The starting design is a nanobody that sets all three of its CDR loops against a strand-rich face of its target, an alpha/beta hydrolase from Actinomycetes.

Target sequence: MSWDVYIMRVPQDVEEVEDIPGGWEPPSLGMVGEVREVLVEQLPGIVFDNDGRGEYDGPGFRIGIPLPGNDSEEVEMVALFVHGGGDAAGAALAVTEALGARAIETGNGGWLTAETAAEAFNAWQTYRDRVVRGDEVTDTTEST

Starting nanobody: EVQLVESGGGLVQAGGSLRLSCVASGIDIRGAMLAWYRQPPGNERDWVATIVLVFIKYADSVKGRFTVSRDNAKNTLYLQMNSLEPEDTATYYCWDYEGEIWGQGTLVTVSS

Predicted structure:
Amino acid sequence: MSWDVYIMRVPQDVEEVEDIPGGWEPPSLGMVGEVREVLVEQLPGIVFDNDGRGEYDGPGFRIGIPLPGNDSEEVEMVALFVHGGGDAAGAALAVTEALGARAIETGNGGWLTAETAAEAFNAWQTYRDRVVRGDEVTDTTEST
Amino acid sequence: EVQLVESGGGLVQAGGSLRLSCVASGIDIRGAMLAWYRQPPGNERDWVATIVLVFIKYADSVKGRFTVSRDNAKNTLYLQMNSLEPEDTATYYCWDYEGEIWGQGTLVTVSS
Repeated sequence: MSWDVYIMRVPQDVEEVEDIPGGWEPPSLGMVGEVREVLVEQLPGIVFDNDGRGEYDGPGFRIGIPLPGNDSEEVEMVALFVHGGGDAAGAALAVTEALGARAIETGNGGWLTAETAAEAFNAWQTYRDRVVRGDEVTDTTEST
Repeated sequence: EVQLVESGGGLVQAGGSLRLSCVASGIDIRGAMLAWYRQPPGNERDWVATIVLVFIKYADSVKGRFTVSRDNAKNTLYLQMNSLEPEDTATYYCWDYEGEIWGQGTLVTVSS
């Protein structure tokens, strides 16, 4: 189970995640090669496999990042699949800001912001710990 | 452990329709980043569509003919395929980006 962060260019005048129009397509974040350069800068020591997927080991967390292998392909969304704890929220914010974009996170289902990121990640960690412990988990409405 | 199980494949005439299912276990499909791929006989796997949250992107070759949807209560991803062509003949797979997990595939054969 991961805390997921989806990074895309959404206009700043979209106030709530729920206000994103159906059928809207995000504009490009750039070419794969350009996105990879940002990831290398923000996540020092990230490793990419032959298929283009990035893996980053941070202090107390790791991040999986699917990317196409072809440097000339356009990227509309960058996904961060976060495992662990530590300051993973800070890493996700840094990548989001460096891409000049906004992000949706799956803990609370809202925008990833400096003001809310730690709380959102803590909420996800609490939910994960209940699931891992084998506790019965009711409907996840708070994670929409 | 994440598992993906495709079903609904079969033989269909050109111009016909078919709906594929991918039942997931070990993940909650509401927040998952998932894809449909297909592998034509003797060829490489081709990307068909990706769904994440409210966002769906389709390959140009299927746009307007194929539709992805979810049933959250059944933890199931669907691929509705309309106006099928012989070139759509393939084994269809669902893919979980986070876990890097393939399903076993379901065969679609489109005959003229």

Residues are numbered sequentially along each chain, not by an antibody scheme. All structures and changes in binding described here come from computation, not measurement.

In CDR1, Gly31 and Met33 meet the target's Tyr6, with Met33 also reaching Phe81. In CDR2, Val52, Leu53 and Phe55 cover a largely hydrophobic surface around the target's Tyr6, Met8 and Met77. In CDR3, Tyr97, Glu98 and Glu100 gather around the target's Arg53. The binder's Lys57 and Lys63 form salt bridges to the target's Glu76 and Glu25, respectively. Each step mutates the best design so far, called the template.

The first step is E100R. The binder's Glu100 packs against the target's Arg53 and forms a salt bridge with it, but also lies near the like-charged Asp49 and Glu55. The mutation is predicted to be neutral, so the template stays. Arginine pairs with the target's Asp49 and Asp51 while sitting close to Arg53. On this patch of mixed charge, either sign probably buys an attraction at the price of a repulsion.

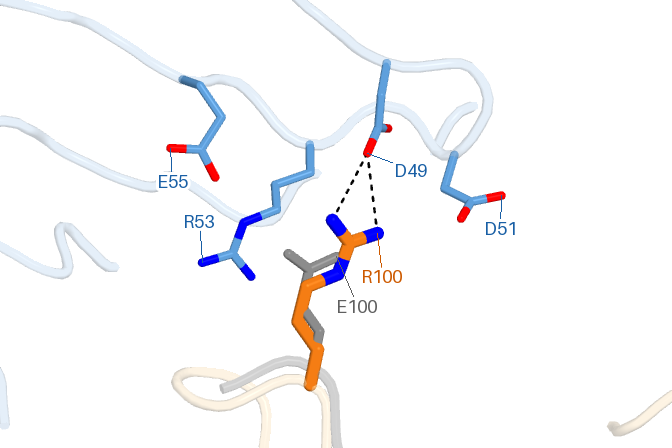
E100R beside the target's Asp49, Asp51, Arg53 and Glu55, with the old side chain gray, the new one orange and target residues blue. In every panel, a dashed line is a polar contact in that particular model; the description keeps to bonds found in a majority of the models.

Next comes G31T, in CDR1, where glycine offers only a backbone hydrogen bond to the target's Tyr6. The variant is a better predicted binder and becomes the template. Threonine keeps that bond and adds contact with the target's Thr106. It likely helps by covering surface that glycine, having no side chain, leaves bare.

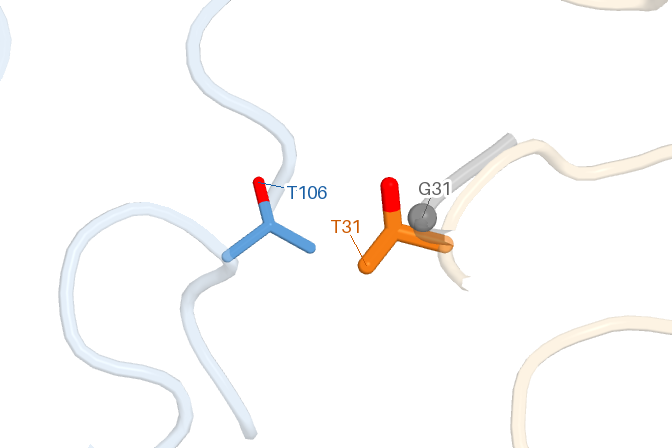
G31T with the target's Thr106.

E100S removes the glutamate that bridges to the target's Arg53. Predicted binding is essentially unchanged, and the mutation is not kept. Serine hydrogen-bonds to Arg53 and carries no charge to repel the nearby acids, which may offset the lost salt bridge.

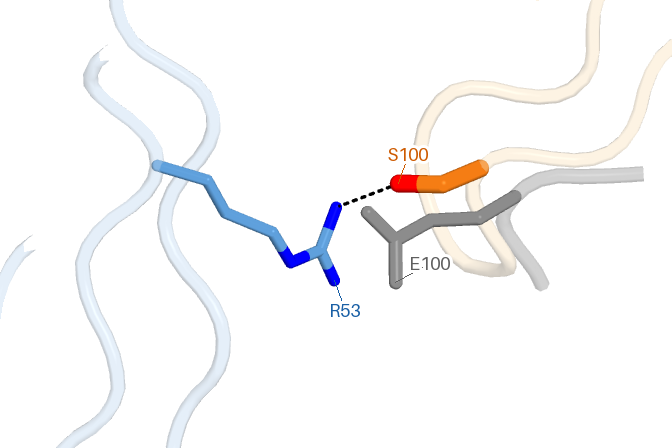
E100S with the target's Arg53.

The following step combines E98Q and E100D. Glu98 rests against the target's Ser2 and Phe81, and hydrogen-bonds to His83 and, through backbone, to Arg53, the partner of Glu100. The pair is computed to be strongly unfavorable. Gln98 keeps the same contacts, while the shorter Asp100 finds no stable partner. Either the lost charge at 98 or the lost reach at 100 could matter, and the contacts do not settle which.

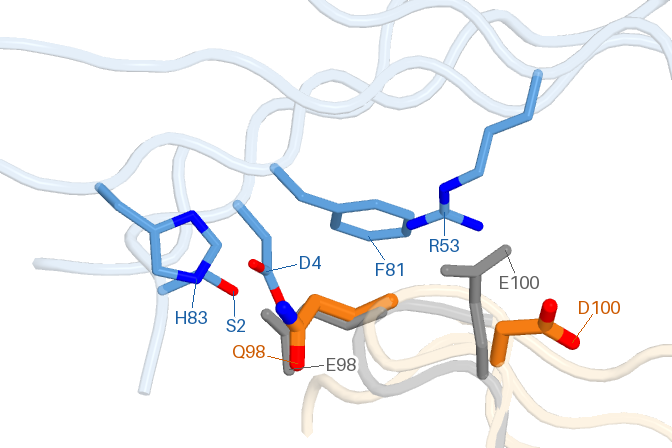
E98Q and E100D with the target's Ser2, Asp4, Arg53, Phe81 and His83.

Y97S is tried together with E100L. Tyr97 lies against the target's Pro66 and Phe81 and makes a backbone hydrogen bond to Arg53, where Glu100 has its salt bridge. This design is predicted to bind far worse. Ser97 retains the backbone bond and Phe81 but loses Pro66, and Leu100 merely leans on Arg53. Since position 100 tolerates other changes, the missing aromatic ring is the likelier cause, though it is not tested alone.

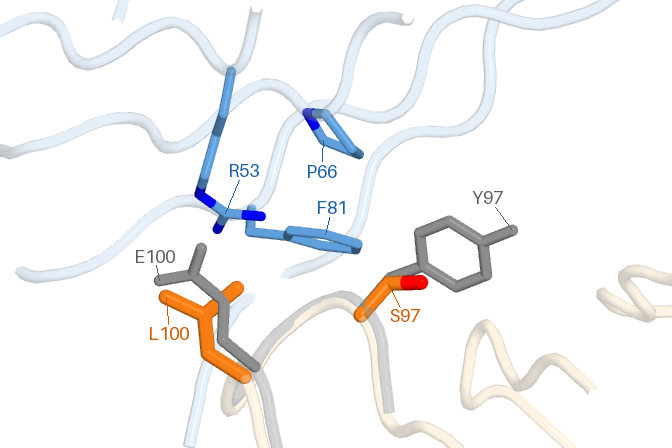
Y97S and E100L with the target's Arg53, Pro66 and Phe81.

L53N and E100Y replace a leucine that sits against the target's Tyr6 and Ile104, along with the glutamate facing Arg53. The result is a much poorer predicted binder. It cannot be placed reliably on the target, so there are no new contacts to interpret. A polar amide may suit the leucine's hydrophobic site badly, but the bulky tyrosine could also contribute.

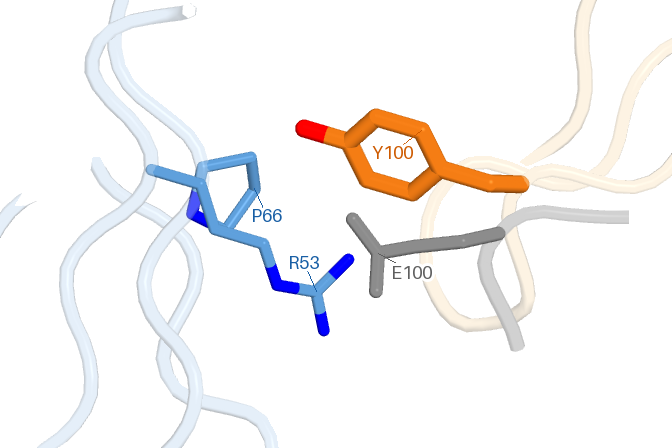
E100Y with the target's Arg53 and Pro66.

With F55D, attention moves to the CDR2 phenylalanine that nestles among the target's Met8, Ile20, Trp24, Pro26 and Met77. The mutation is predicted to be highly deleterious. Of these partners aspartate keeps only Pro26, and it brings a negative charge near the target's Glu76. The binder's Met33 picks up Met77, but that apparently cannot repay the loss of a ring from a hydrophobic pocket.

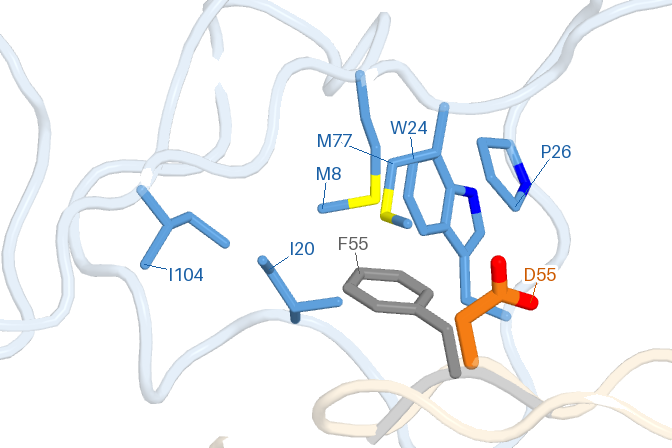
F55D with the target's Met8, Ile20, Trp24, Pro26, Met77 and Ile104.

The next step pairs T31P with E100F. Thr31 contacts the target's Tyr6 and Thr106, and Glu100 pairs with Arg53. Together the mutations are computed to be very unfavorable. Pro31 preserves threonine's contacts, Phe100 only grazes Arg53, and the binder's Val54 gains the target's Ile20. These changes hardly explain so large a drop. Proline may strain CDR1, or phenylalanine may sit poorly among charged residues.

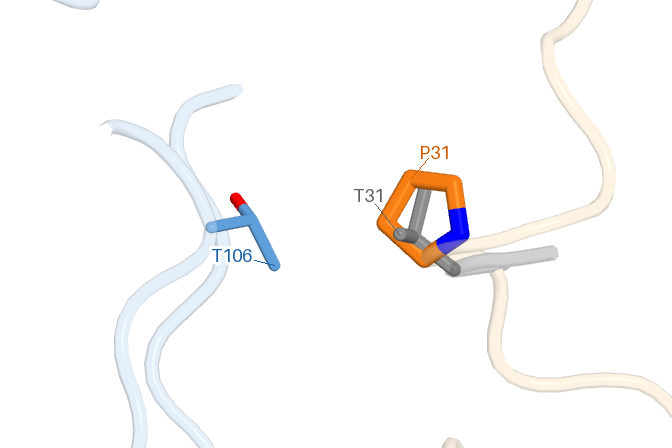
T31P with the target's Thr106.

V52Y and E100A alter the valine that touches the target's Tyr6 and Met77 and, again, the partner of Arg53. The variant is predicted to bind worse. Tyr52 adds the target's Met8, but Phe55 loses Met77 as Met33 gains it, and Ala100 makes no lasting contact. The larger residue may crowd its CDR2 neighbor, although the alanine could share the cost.

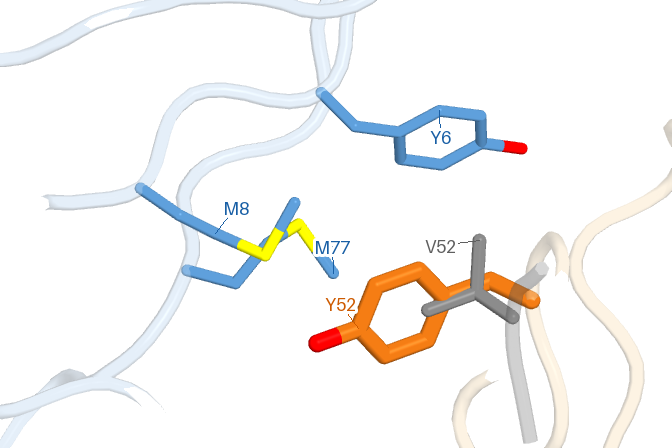
V52Y with the target's Tyr6, Met8 and Met77.

V52A comes with F55Y, changing both the valine on the target's Tyr6 and Met77 and the ring in the pocket beside Met8. The combination is predicted to be beneficial, and this design, which also carries G31T, becomes the template. Ala52 touches only Tyr6. Tyr55 gives up the target's Ile20 and Trp24 but keeps Met8, Pro26 and Met77, and it both contacts and hydrogen-bonds to Glu76. Elsewhere, Met33 gains the target's Pro66 and Met77, and Val54 gains Ile20. A smaller residue at 52 may let its neighbors settle closer, or the new hydrogen bond may help; this step alone cannot separate them.

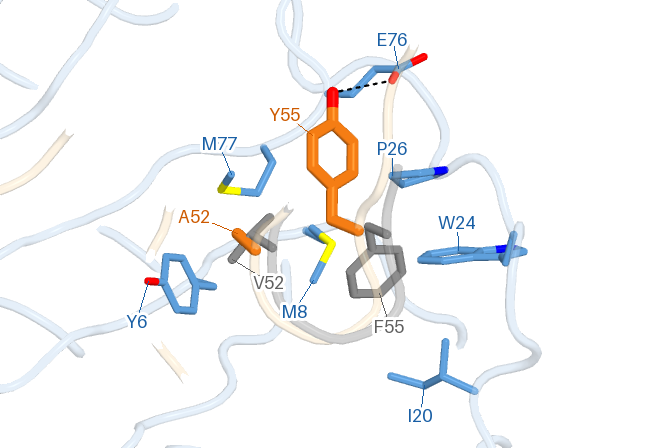
V52A and F55Y with the target's Tyr6, Met8, Ile20, Trp24, Pro26, Glu76 and Met77.

T31S and E98R follow. Thr31 meets the target's Tyr6 and Thr106, while Glu98 engages Ser2, Arg53, Phe81 and His83. The design is a poorer predicted binder than the template. Ser31 keeps threonine's contacts. Arg98 gains a hydrogen bond to the target's Ser2 and a salt bridge to Asp4 but loses His83, and Glu100 ends up near the target's Glu55. Both replacements of Glu98 remove its negative charge and appear in poorer designs, which hints that the acid matters, though each comes with another mutation.

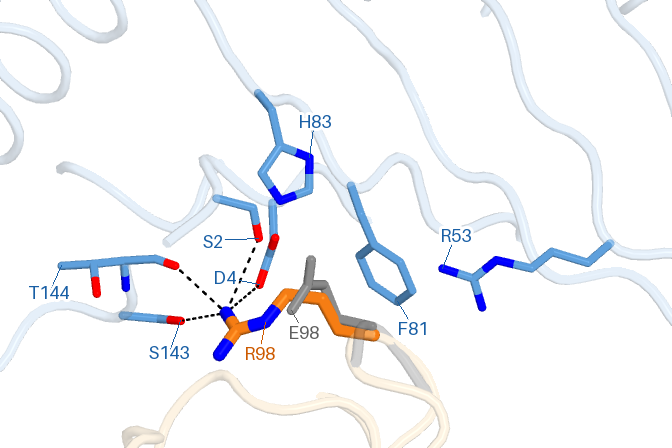
E98R with the target's Ser2, Asp4, Arg53, Phe81, His83, Ser143 and Thr144.

A52L and V54L enlarge two CDR2 residues, which touch the target's Tyr6 and Ile20, respectively. Binding is predicted to be much worse. No trustworthy docked arrangement emerges, so the reason is uncertain. Crowding would be consistent with the earlier tyrosine at 52, but either leucine could be responsible.

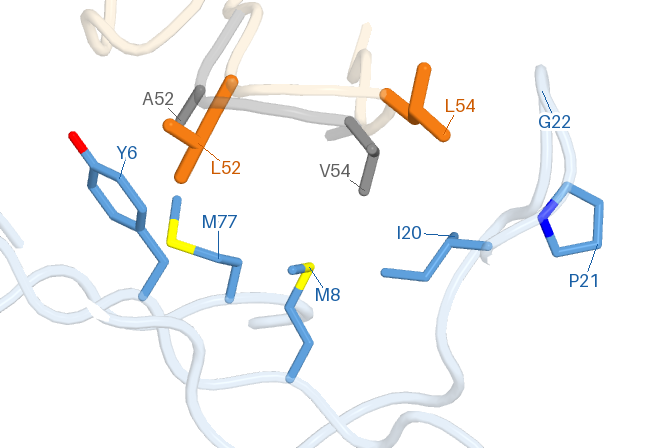
A52L and V54L with the target's Tyr6, Met8, Ile20, Pro21, Gly22 and Met77.

Another step joins M33T and Y55L. Met33 spans the target's Tyr6, Pro66, Met77 and Phe81, and Tyr55 lies among Met8, Pro26, Glu76 and Met77. The pair is predicted to be severely deleterious. Thr33 hydrogen-bonds to Tyr6 but packs only against Phe81, and Leu55 holds just Pro26 and Met77. Although Ala52 gains Met77, the two smaller side chains probably leave too much hydrophobic surface uncovered.

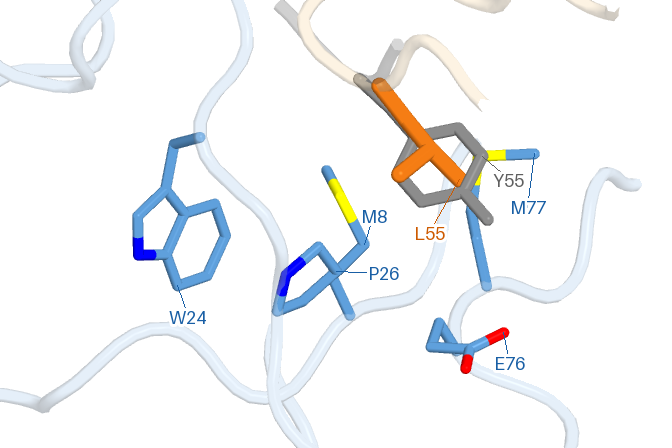
Y55L with the target's Met8, Trp24, Pro26, Glu76 and Met77.

Y55F removes only the hydroxyl from the tyrosine that hydrogen-bonds to the target's Glu76. The change is computed to be roughly neutral, and the template keeps Tyr55. Phenylalanine loses the bond but rests against the same residues, so the ring seems to be what counts. Because this variant is in effect V52A without F55Y, it also points to the alanine as the main source of that earlier gain.

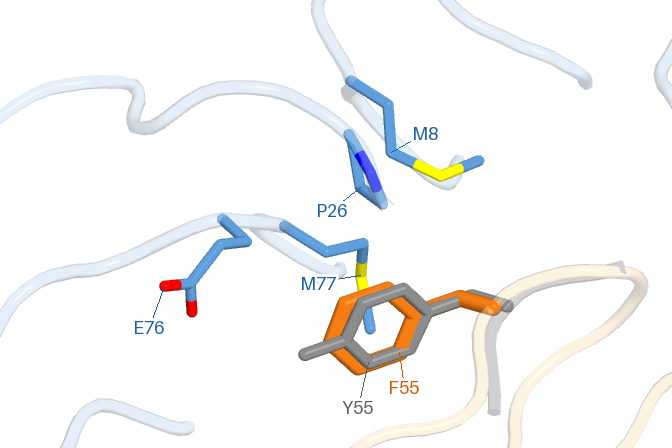
Y55F with the target's Met8, Pro26, Glu76 and Met77.

A52P replaces the alanine that sits against the target's Tyr6. The variant is a far poorer predicted binder. Proline touches Met77 instead, and Val54 gains the target's Met8 and Ile104. Meanwhile Met33 loses Pro66, Tyr55 loses Glu76, and Glu100 nears the target's Glu55. Such widespread shifts suggest that proline's constrained backbone reshapes CDR2 and disturbs how the nanobody sits.

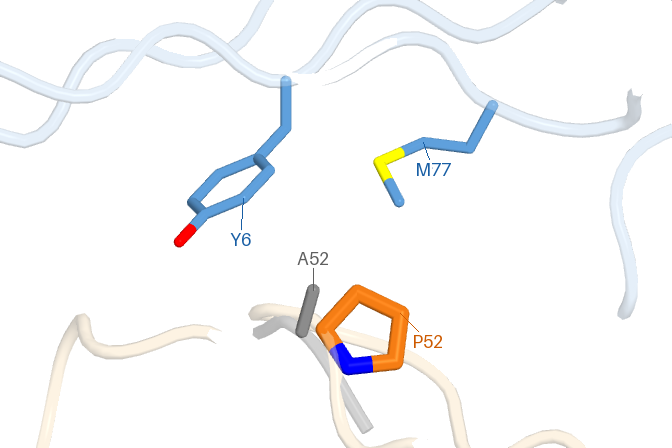
A52P with the target's Tyr6 and Met77.

The best design overall carries G31T, V52A and F55Y. It is predicted to bind far better than the starting nanobody, and its interface is modelled with confidence.

Final nanobody: EVQLVESGGGLVQAGGSLRLSCVASGIDIRTAMLAWYRQPPGNERDWVATIALVYIKYADSVKGRFTVSRDNAKNTLYLQMNSLEPEDTATYYCWDYEGEIWGQGTLVTVSS

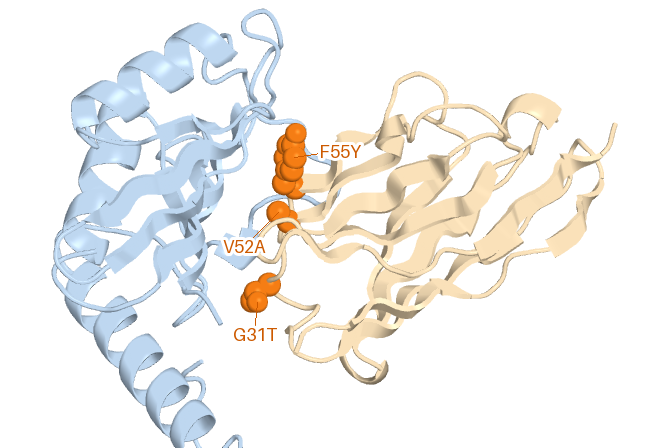
The whole final complex, with the target pale blue, the binder pale orange and the side chains that differ from the start as orange spheres.

Against this target, the predictions favor close hydrophobic coverage of Tyr6, Met8, Met77 and Phe81. The clearest preferences in the binder are threonine over glycine at 31, reaching the target's Thr106, a small alanine at 52, and an aromatic ring at 55, where tyrosine and phenylalanine serve about equally. They also favor keeping Met33, Leu53 and Val54 on the hydrophobic surface, Tyr97 against the target's Pro66 and Phe81, and Glu98 beside its His83, although that evidence comes only from paired mutations. Binder position 100 faces mixed charges and accepts glutamate, arginine or serine, with no predicted gain from switching. The changes to avoid are an acid at 55 and proline at 52 and, less certainly, bulk at 52, proline at 31 and smaller or more polar replacements for the large hydrophobic side chains.